A glycine in a surface loop of fucose-binding lectin II (PA-IIL), from Pseudomonadota, was the most distinctive residue of the site studied here. Having no side chain, it let a nanobody approach its backbone closely, beside a stretch of strands rich in serine and threonine. All structures and outcomes were predicted by computation, not measured, and real binding may differ.

Target sequence: MAKQGVFTLPANISFGVTAYANSQYTETLTVLVDGVSKGTFSGTGANEVSLGHKVFNSGKGAIQVTVSAHGSASDLVSTQVVLGGKANFALLASEDGGDGDYNDCVAILNWAIG

Starting nanobody: QVQLQESGGGLVQAGGSLRLSCAASGSIIFIDIMGWYRQAPGKQRELVAHSDSDGDTDYADSVKGRFTISRDNAKNTVYLQMNSLKPEDTAVYYCNAVAILYTGKLEAYWGQGTQVTVSS

Predicted starting complex, target first:
């Protein structure tokens, strides 16, 4: 299975990250650029509770997103798409239980911005 | 591998204070979450407090205002200052870390636990 939560972006660009939670546990999503944590999103709640929106610089372009909850590393599924040949998205979902609906933390990365 | 070493547990009278420490060692790239859980006999393990890499904290309602989590990222160490202890705080306290190893994978680790006993 291909690595999940790992994305290659163009170097030295800004990208946006938006995250949501559907969990009774506090979800923590962490964005790493070139192996270094640049920020976190956290929260808990039902029905797509917003964890906010942040902008990051891609550095050398090696991006990793992780999710944890209730003392455990969440299982991730992710993909990267380009719409209309121009609009770039990376999509991520996570599962911290066992029911397999993969909605406990959901994130969208997009570029270019600004 | 990551090893978590807890210290600071013991016996204390109600109203007293204890400070727990937990140091993580091993082949660690990045520790995302460090925190404390506890388990009393016959009960499920419950979150006490955790701190993420940005310094944001989360506490169980039963300890808010009495316990303070803090973290020294240079030493990969987390602390729990426990004030105004009650007999109900009696439990085995476990350190938890969720960390990225040299393999790039995020994994969870647990200490062996330290006993805290609060006498009335």
């Amino acid at each position: 299975m291909a690595k999940q939560g790992v994305f290659t972006l163009p170097a030295n660009i800004s990208f946006g990250v938006t995250a949501y939670a559907n969990s009774q546990y506090t979800e923590t999503l962490t964005v790493l650029v070139d192996g270094v944590s640049k920020g976190t999103f956290s929260g808990t709640g039902a029905n797509e509770v917003s964890l906010g929106h942040k902008v990051f610089n891609s550095g050398k372009g090696a991006i990793q997103v992780t999710v944890s909850a209730h003392g455990s590393a969440s299982d991730l599924v992710s993909t990267q798409v380009v719409l209309g040949g121009k609009a770039n998205f990376a999509l991520l979902a996570s599962e911290d239980g066992g029911d397999g609906d993969y909605n406990d933390c959901v994130a969208i990365l997009n570029w270019a911005i600004g | 591998q990551v090893q978590l070493q807890e210290s600071g547990g013991g016996l204390v009278q109600a109203g007293g204070s204890l400070r727990l420490s937990c140091a993580a060692s091993g082949s660690i790239i990045f520790i995302d979450i460090m925190g404390w859980y506890r388990q009393a006999p016959g009960k499920q393990r419950e979150l006490v407090a955790h701190s993420d890499s940005d310094g944001d904290t989360d506490y169980a309602d039963s300890v808010k205002g009495r316990f303070t989590i803090s973290r020294d990222n240079a030493k990969n160490t987390v602390y729990l200052q426990m004030n105004s202890l009650k007999p109900e705080d009696t439990a085995v306290y476990y350190c938890n870390a969720v960390a990225i190893l040299y393999t790039g994978k995020l994994e969870a680790y647990w200490g062996q636990g330290t006993q805290v006993t609060v006498s009335s």

Residues were numbered sequentially, without an antibody scheme. The glycine, target Gly71, was initially surrounded by nanobody Tyr37, Asn96, Val98 and Trp110. Each mutant was made from and compared with the template, the best design up to that point. Below, substituted residues belong to the nanobody and their partners to the target.

F30Y/I33D altered two CDR1 residues: Phe30, which lay against target Thr30, Leu32 and Ser37, and Ile33, which rested on Thr28. The mutant ranked far lower, and no reliable complex was predicted. Making two hydrophobic contacts more polar may have been costly, though their effects could not be separated.

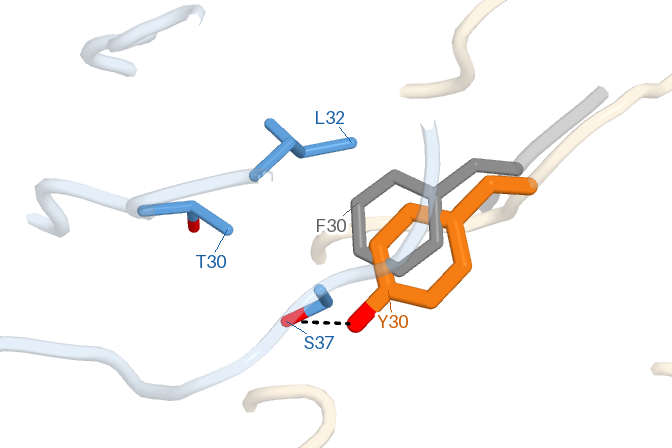
F30Y near target Thr30, Leu32 and Ser37, with the old side chain gray, the new one orange and target residues blue. In every panel, a dashed line is a polar contact in that particular model; the text goes by what most predictions agree on, which may be fewer bonds.

V98S replaced a CDR3 valine that nestled against target Gly71, Ser72 and Ala73. Predicted affinity was much lower, and the nanobody could not be placed with confidence. Serine probably offered this loop too little nonpolar surface.

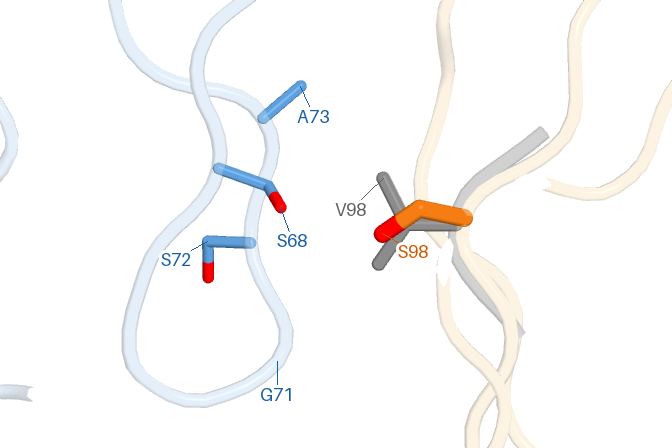
V98S overlaid on the template's pose, with target Ser68, Gly71, Ser72 and Ala73.

In CDR2, D54Q changed an aspartate that touched target Gly39 and Thr40 and hydrogen-bonded to the latter's side chain and backbone. The mutant was superior by the score and became the template. Gln54 kept the packing but bonded instead to the side chain and backbone of Ser37, while nanobody Asp32 gained a bond to Thr66. The longer amide, able to donate as well as accept hydrogen bonds, apparently suited this strand.

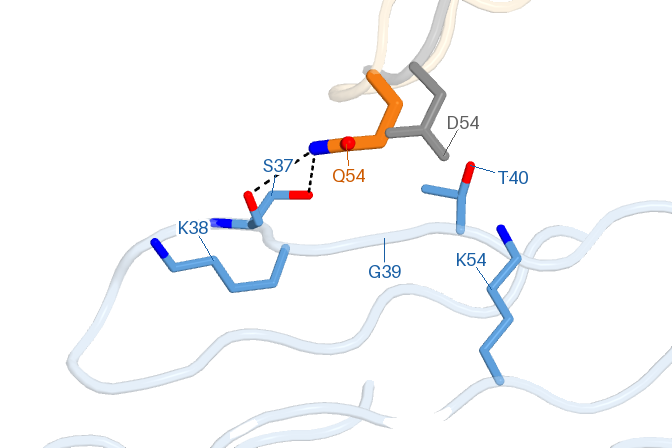
D54Q with target Ser37, Lys38, Gly39, Thr40 and Lys54.

L106V shortened a CDR3 leucine lying on target Thr66 and Ala73. It was predicted to impair binding severely. Valine touched the same partners, but nanobody Val98 lost Gly71 and Ala73, and Gln54 no longer packed against Thr40. Leucine's reach may have helped seat the whole nanobody.

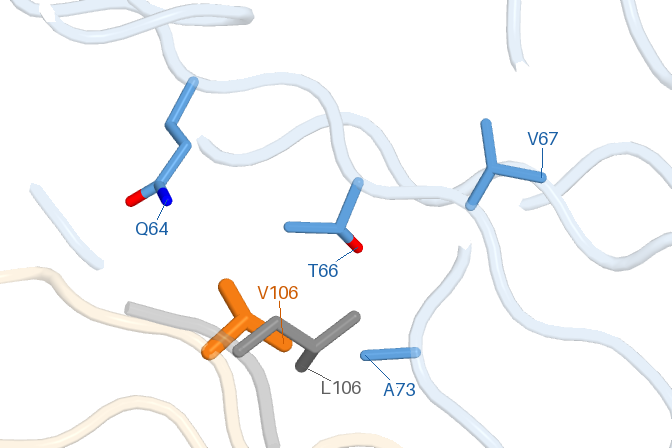
L106V with target Gln64, Thr66, Val67 and Ala73.

S53P/V98W replaced Ser53, hydrogen-bonded to target Ser37, and the valine on the Gly71 loop. This mutant was far inferior by the score and had no dependable binding mode. Proline lacks the hydroxyl and tryptophan may have crowded the loop; either could have been responsible.

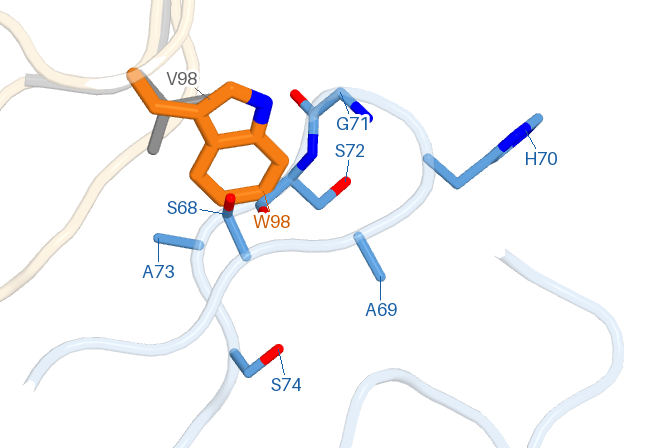
V98W overlaid on the template's pose, with target residues Ser68 to Ser74.

D32R/T103L changed Asp32, which bonded to target Thr30 and Thr66, and Thr103, which only grazed Lys3. Predicted affinity fell sharply, and the complex was uncertain. Arginine may have been too long to sit between the threonines, although it was not tested alone.

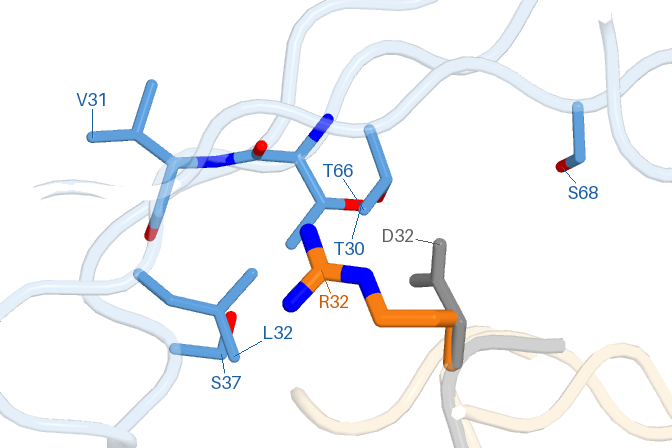
D32R overlaid on the template's pose, with target Thr30, Val31, Leu32, Ser37, Thr66 and Ser68.

I100F enlarged a CDR3 residue that leaned on target Leu32. The mutant ranked lower. Phenylalanine reached Gln64 and Thr66 as well, but nanobody Gly104 lost its backbone bond to Gln64, Val98 left Gly71 and Ala108 left Ser72. The ring seemed to gain its contacts by displacing the rest of CDR3.

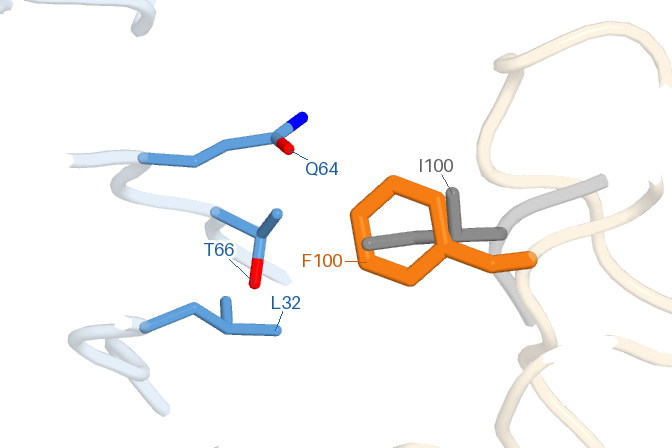
I100F with target Leu32, Gln64 and Thr66.

F30Y/D32Q altered Phe30, then against target Leu32 and Ser37, and Asp32, bonded to Thr30 and Thr66. The pair was predicted to impair binding. Gln32 preserved the aspartate's bonds, while Tyr30 left Leu32 and bonded to Ser37. Nanobody Ser53 and Gln54 lost their bonds to that serine's side chain, suggesting competition from the tyrosine.

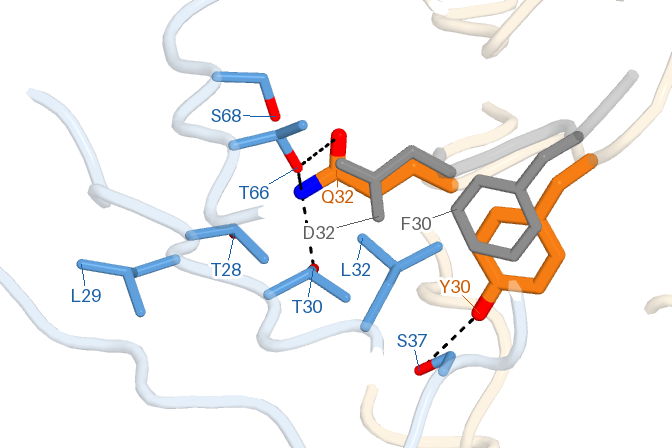
F30Y/D32Q with target Thr28, Leu29, Thr30, Leu32, Ser37, Thr66 and Ser68.

S53H put a ring in place of the serine bonded to target Ser37. Predicted affinity was lower. His53 found no lasting partner, nanobody Gln54 loosened its hold on Ser37 and Thr40, and Asp32 lost Thr66. Histidine was probably too bulky here.

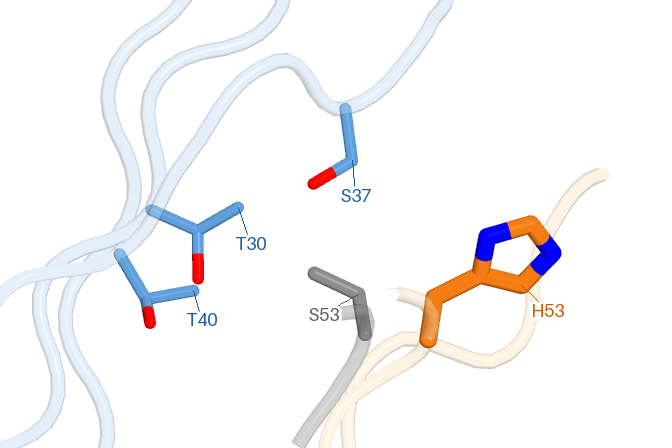
S53H with target Thr30, Ser37 and Thr40.

S53E/D58E lengthened two CDR2 residues, hydrogen-bonded to target Ser37 and Thr26 respectively. The mutant was inferior by the score. Glu58 kept its bond and added packing on Thr26, but Glu53 scarcely reached Ser37, and nanobody Asp32, Asp52 and Gln54 all gave up contacts. This pointed toward position 53 without isolating it.

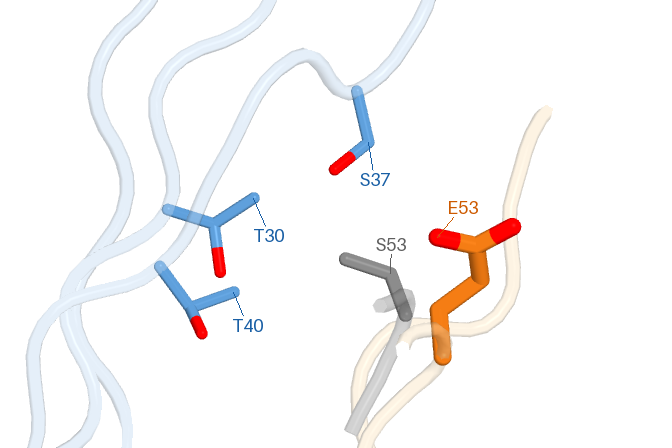
S53E with target Thr30, Ser37 and Thr40.

N96L removed the CDR3 amide that lay against target Gly71 and bonded to its backbone. The mutant ranked much lower, with no credible placement on the lectin. Leucine is similar in size but cannot form that bond, and may have left a polar backbone group buried without a partner.

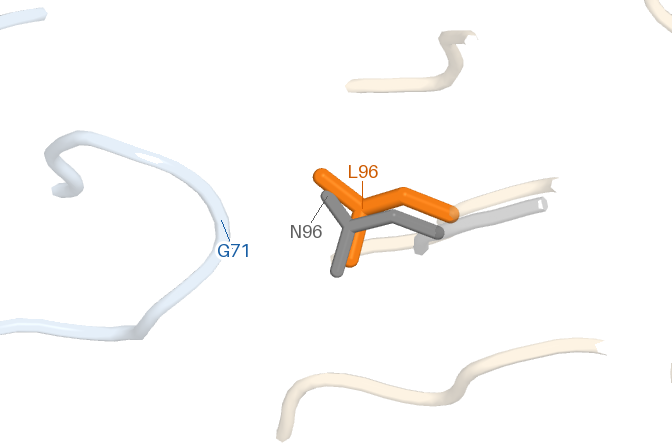
N96L with target Gly71.

G104Y added a side chain to a CDR3 glycine whose backbone bonded to target Gln64. It was predicted to improve binding and was carried forward. Tyr104 retained the bond and packed against Lys3 and Val6, although nanobody Ile100 came away from Leu32. The ring probably covered nonpolar surface that glycine had left unused.

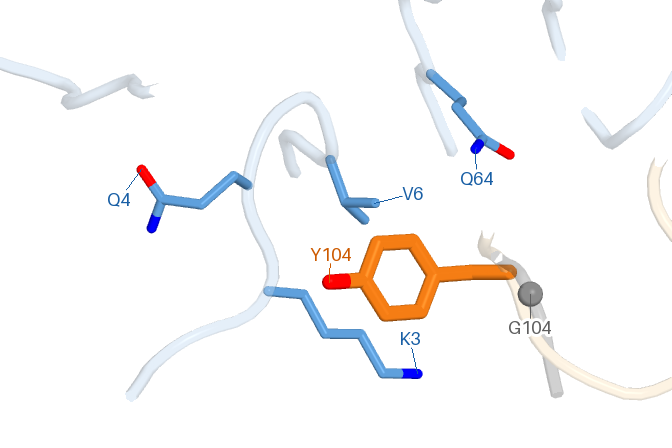
G104Y with target Lys3, Gln4, Val6 and Gln64.

S53N exchanged the hydroxyl bonded to target Ser37 for an amide. The mutant ranked below the template. Asn53 bonded to both Thr30 and Ser37, but nanobody Asp52 stopped packing against Thr40 and Gln54 lost the Ser37 backbone. As with the other larger residues here, the cost seemed to fall on its neighbors.

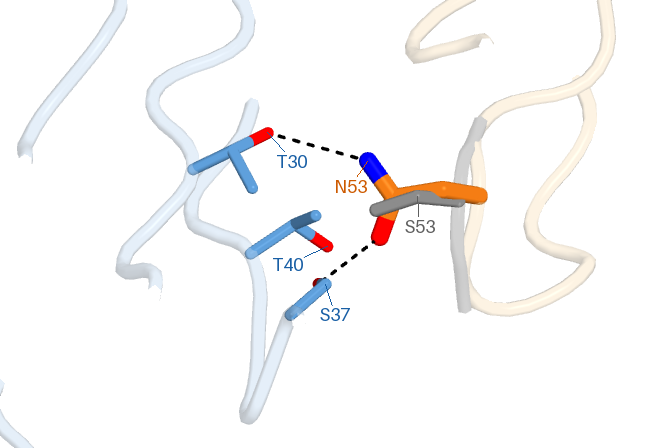
S53N with target Thr30, Ser37 and Thr40.

D32Y replaced the CDR1 aspartate, at this stage bonded only to target Thr30. Predicted affinity was far lower, and no trustworthy complex emerged. Tyrosine's long, rigid side chain may not have fitted against the strands.

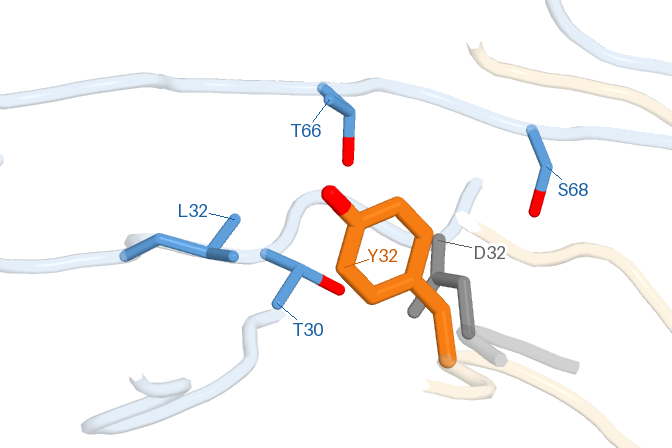
D32Y with target Thr30, Leu32, Thr66 and Ser68.

Q54D restored aspartate in place of the glutamine that bonded to target Ser37 and touched Gly39 and Thr40. The reversion was inferior by the score. Hydrogen bonding shifted back to Thr40, supporting the inference that reaching Ser37 was worth more, with Tyr104 present as well as without it.

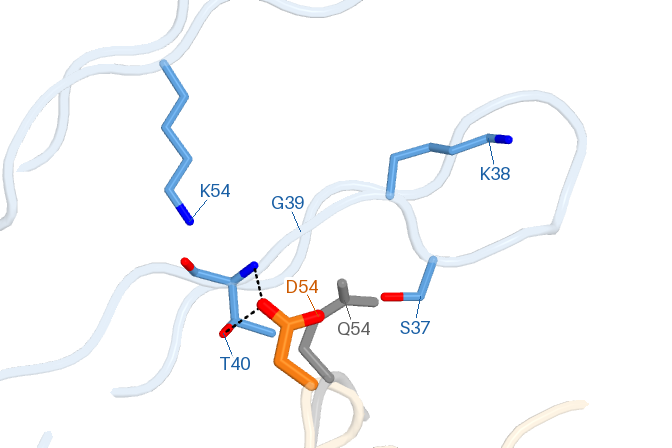
Q54D with target Ser37, Lys38, Gly39, Thr40 and Lys54.

L106R introduced a charge where leucine rested on target Thr66 and Ala73. It was predicted to impair binding greatly, and the nanobody's position was unresolved. Together with the valine result, this suggested a need for both leucine's length and its nonpolar character.

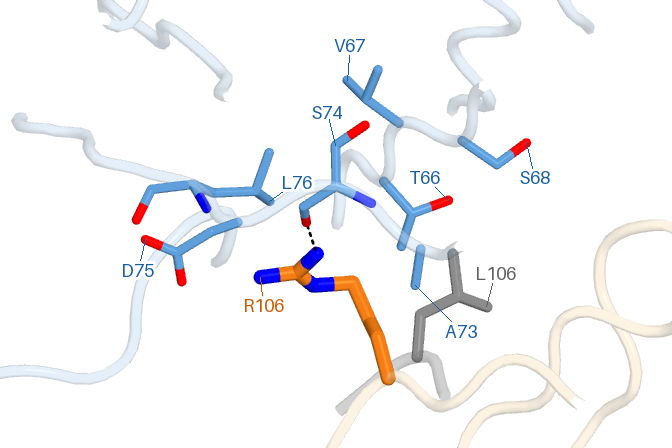
L106R overlaid on the template's pose, with target Thr66, Val67, Ser68, Ala73, Ser74, Asp75 and Leu76.

H50N/I100G changed His50, which brushed target Thr26 and Thr28, and Ile100, now only marginally touching Gln64. The mutant ranked far lower. Neither new residue held a contact; nanobody Leu106 lost Ala73, while Asp32 gained a bond to Ser68. These small changes did not explain so large a drop, though glycine may have loosened CDR3.

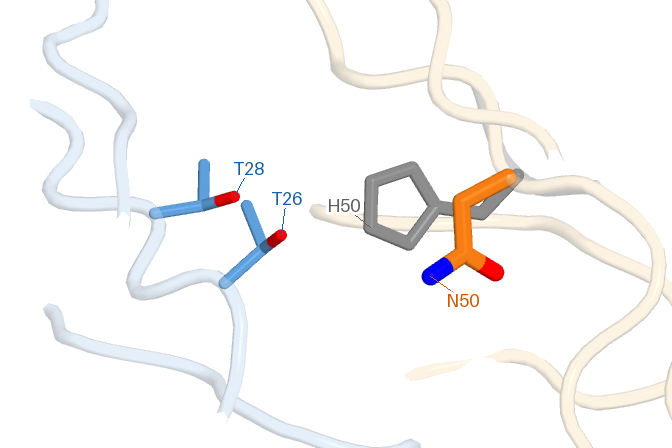
H50N with target Thr26 and Thr28.

D32H/D56G replaced Asp32, bonded to target Thr30, and Asp56, which just skimmed Thr40. Predicted affinity was higher, and both substitutions were kept. His32 bonded to the side chains of Thr30, Thr66 and Ser68 and the backbones of Thr28 and Ser68, also packing against Leu29 and Val67. Gly56 had no steady partner, while nanobody His50 settled onto Thr26 and Val98 onto Ser68. The compact polar ring plausibly bridged the strands, but a benefit from D56G could not be excluded.

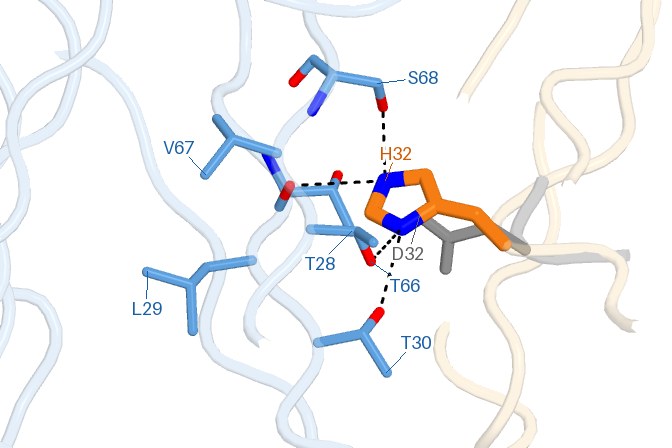
D32H with target Thr28, Leu29, Thr30, Thr66, Val67 and Ser68.

The best design overall thus carried D32H/D54Q/D56G/G104Y. It ranked far above the starting nanobody, and its interface was predicted with confidence.

Final nanobody: QVQLQESGGGLVQAGGSLRLSCAASGSIIFIHIMGWYRQAPGKQRELVAHSDSQGGTDYADSVKGRFTISRDNAKNTVYLQMNSLKPEDTAVYYCNAVAILYTYKLEAYWGQGTQVTVSS

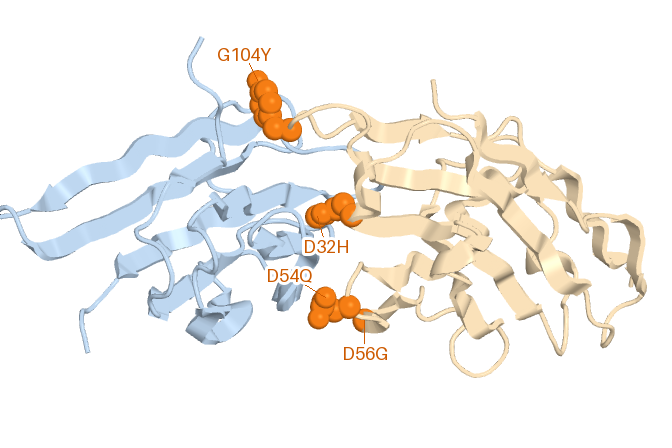
The final complex, with the target pale blue, the nanobody pale orange and side chains differing from the start as orange spheres.

At the target's Gly71 loop, the predictions favored a hydrogen-bonding asparagine at nanobody position 96 and valine at 98, with leucine at 106 spanning Thr66 and Ala73. Framework Tyr37 and Trp110 also met this loop but were never varied. On the strands, they favored histidine at 32, as tested alongside Gly56, and a small serine at 53 with glutamine at 54 to share target Ser37. Tyrosine at 104 was favored for covering Lys3 and Val6, and no mutant improved on hydrophobic Phe30, Ile33 or Ile100.

The predictions argued against tyrosine at 32, larger residues at 53, aspartate at 54, a nonpolar residue at 96, serine at 98, phenylalanine at 100, and a shorter or charged residue at 106. New contacts were generally favored only when neighboring residues kept most of theirs.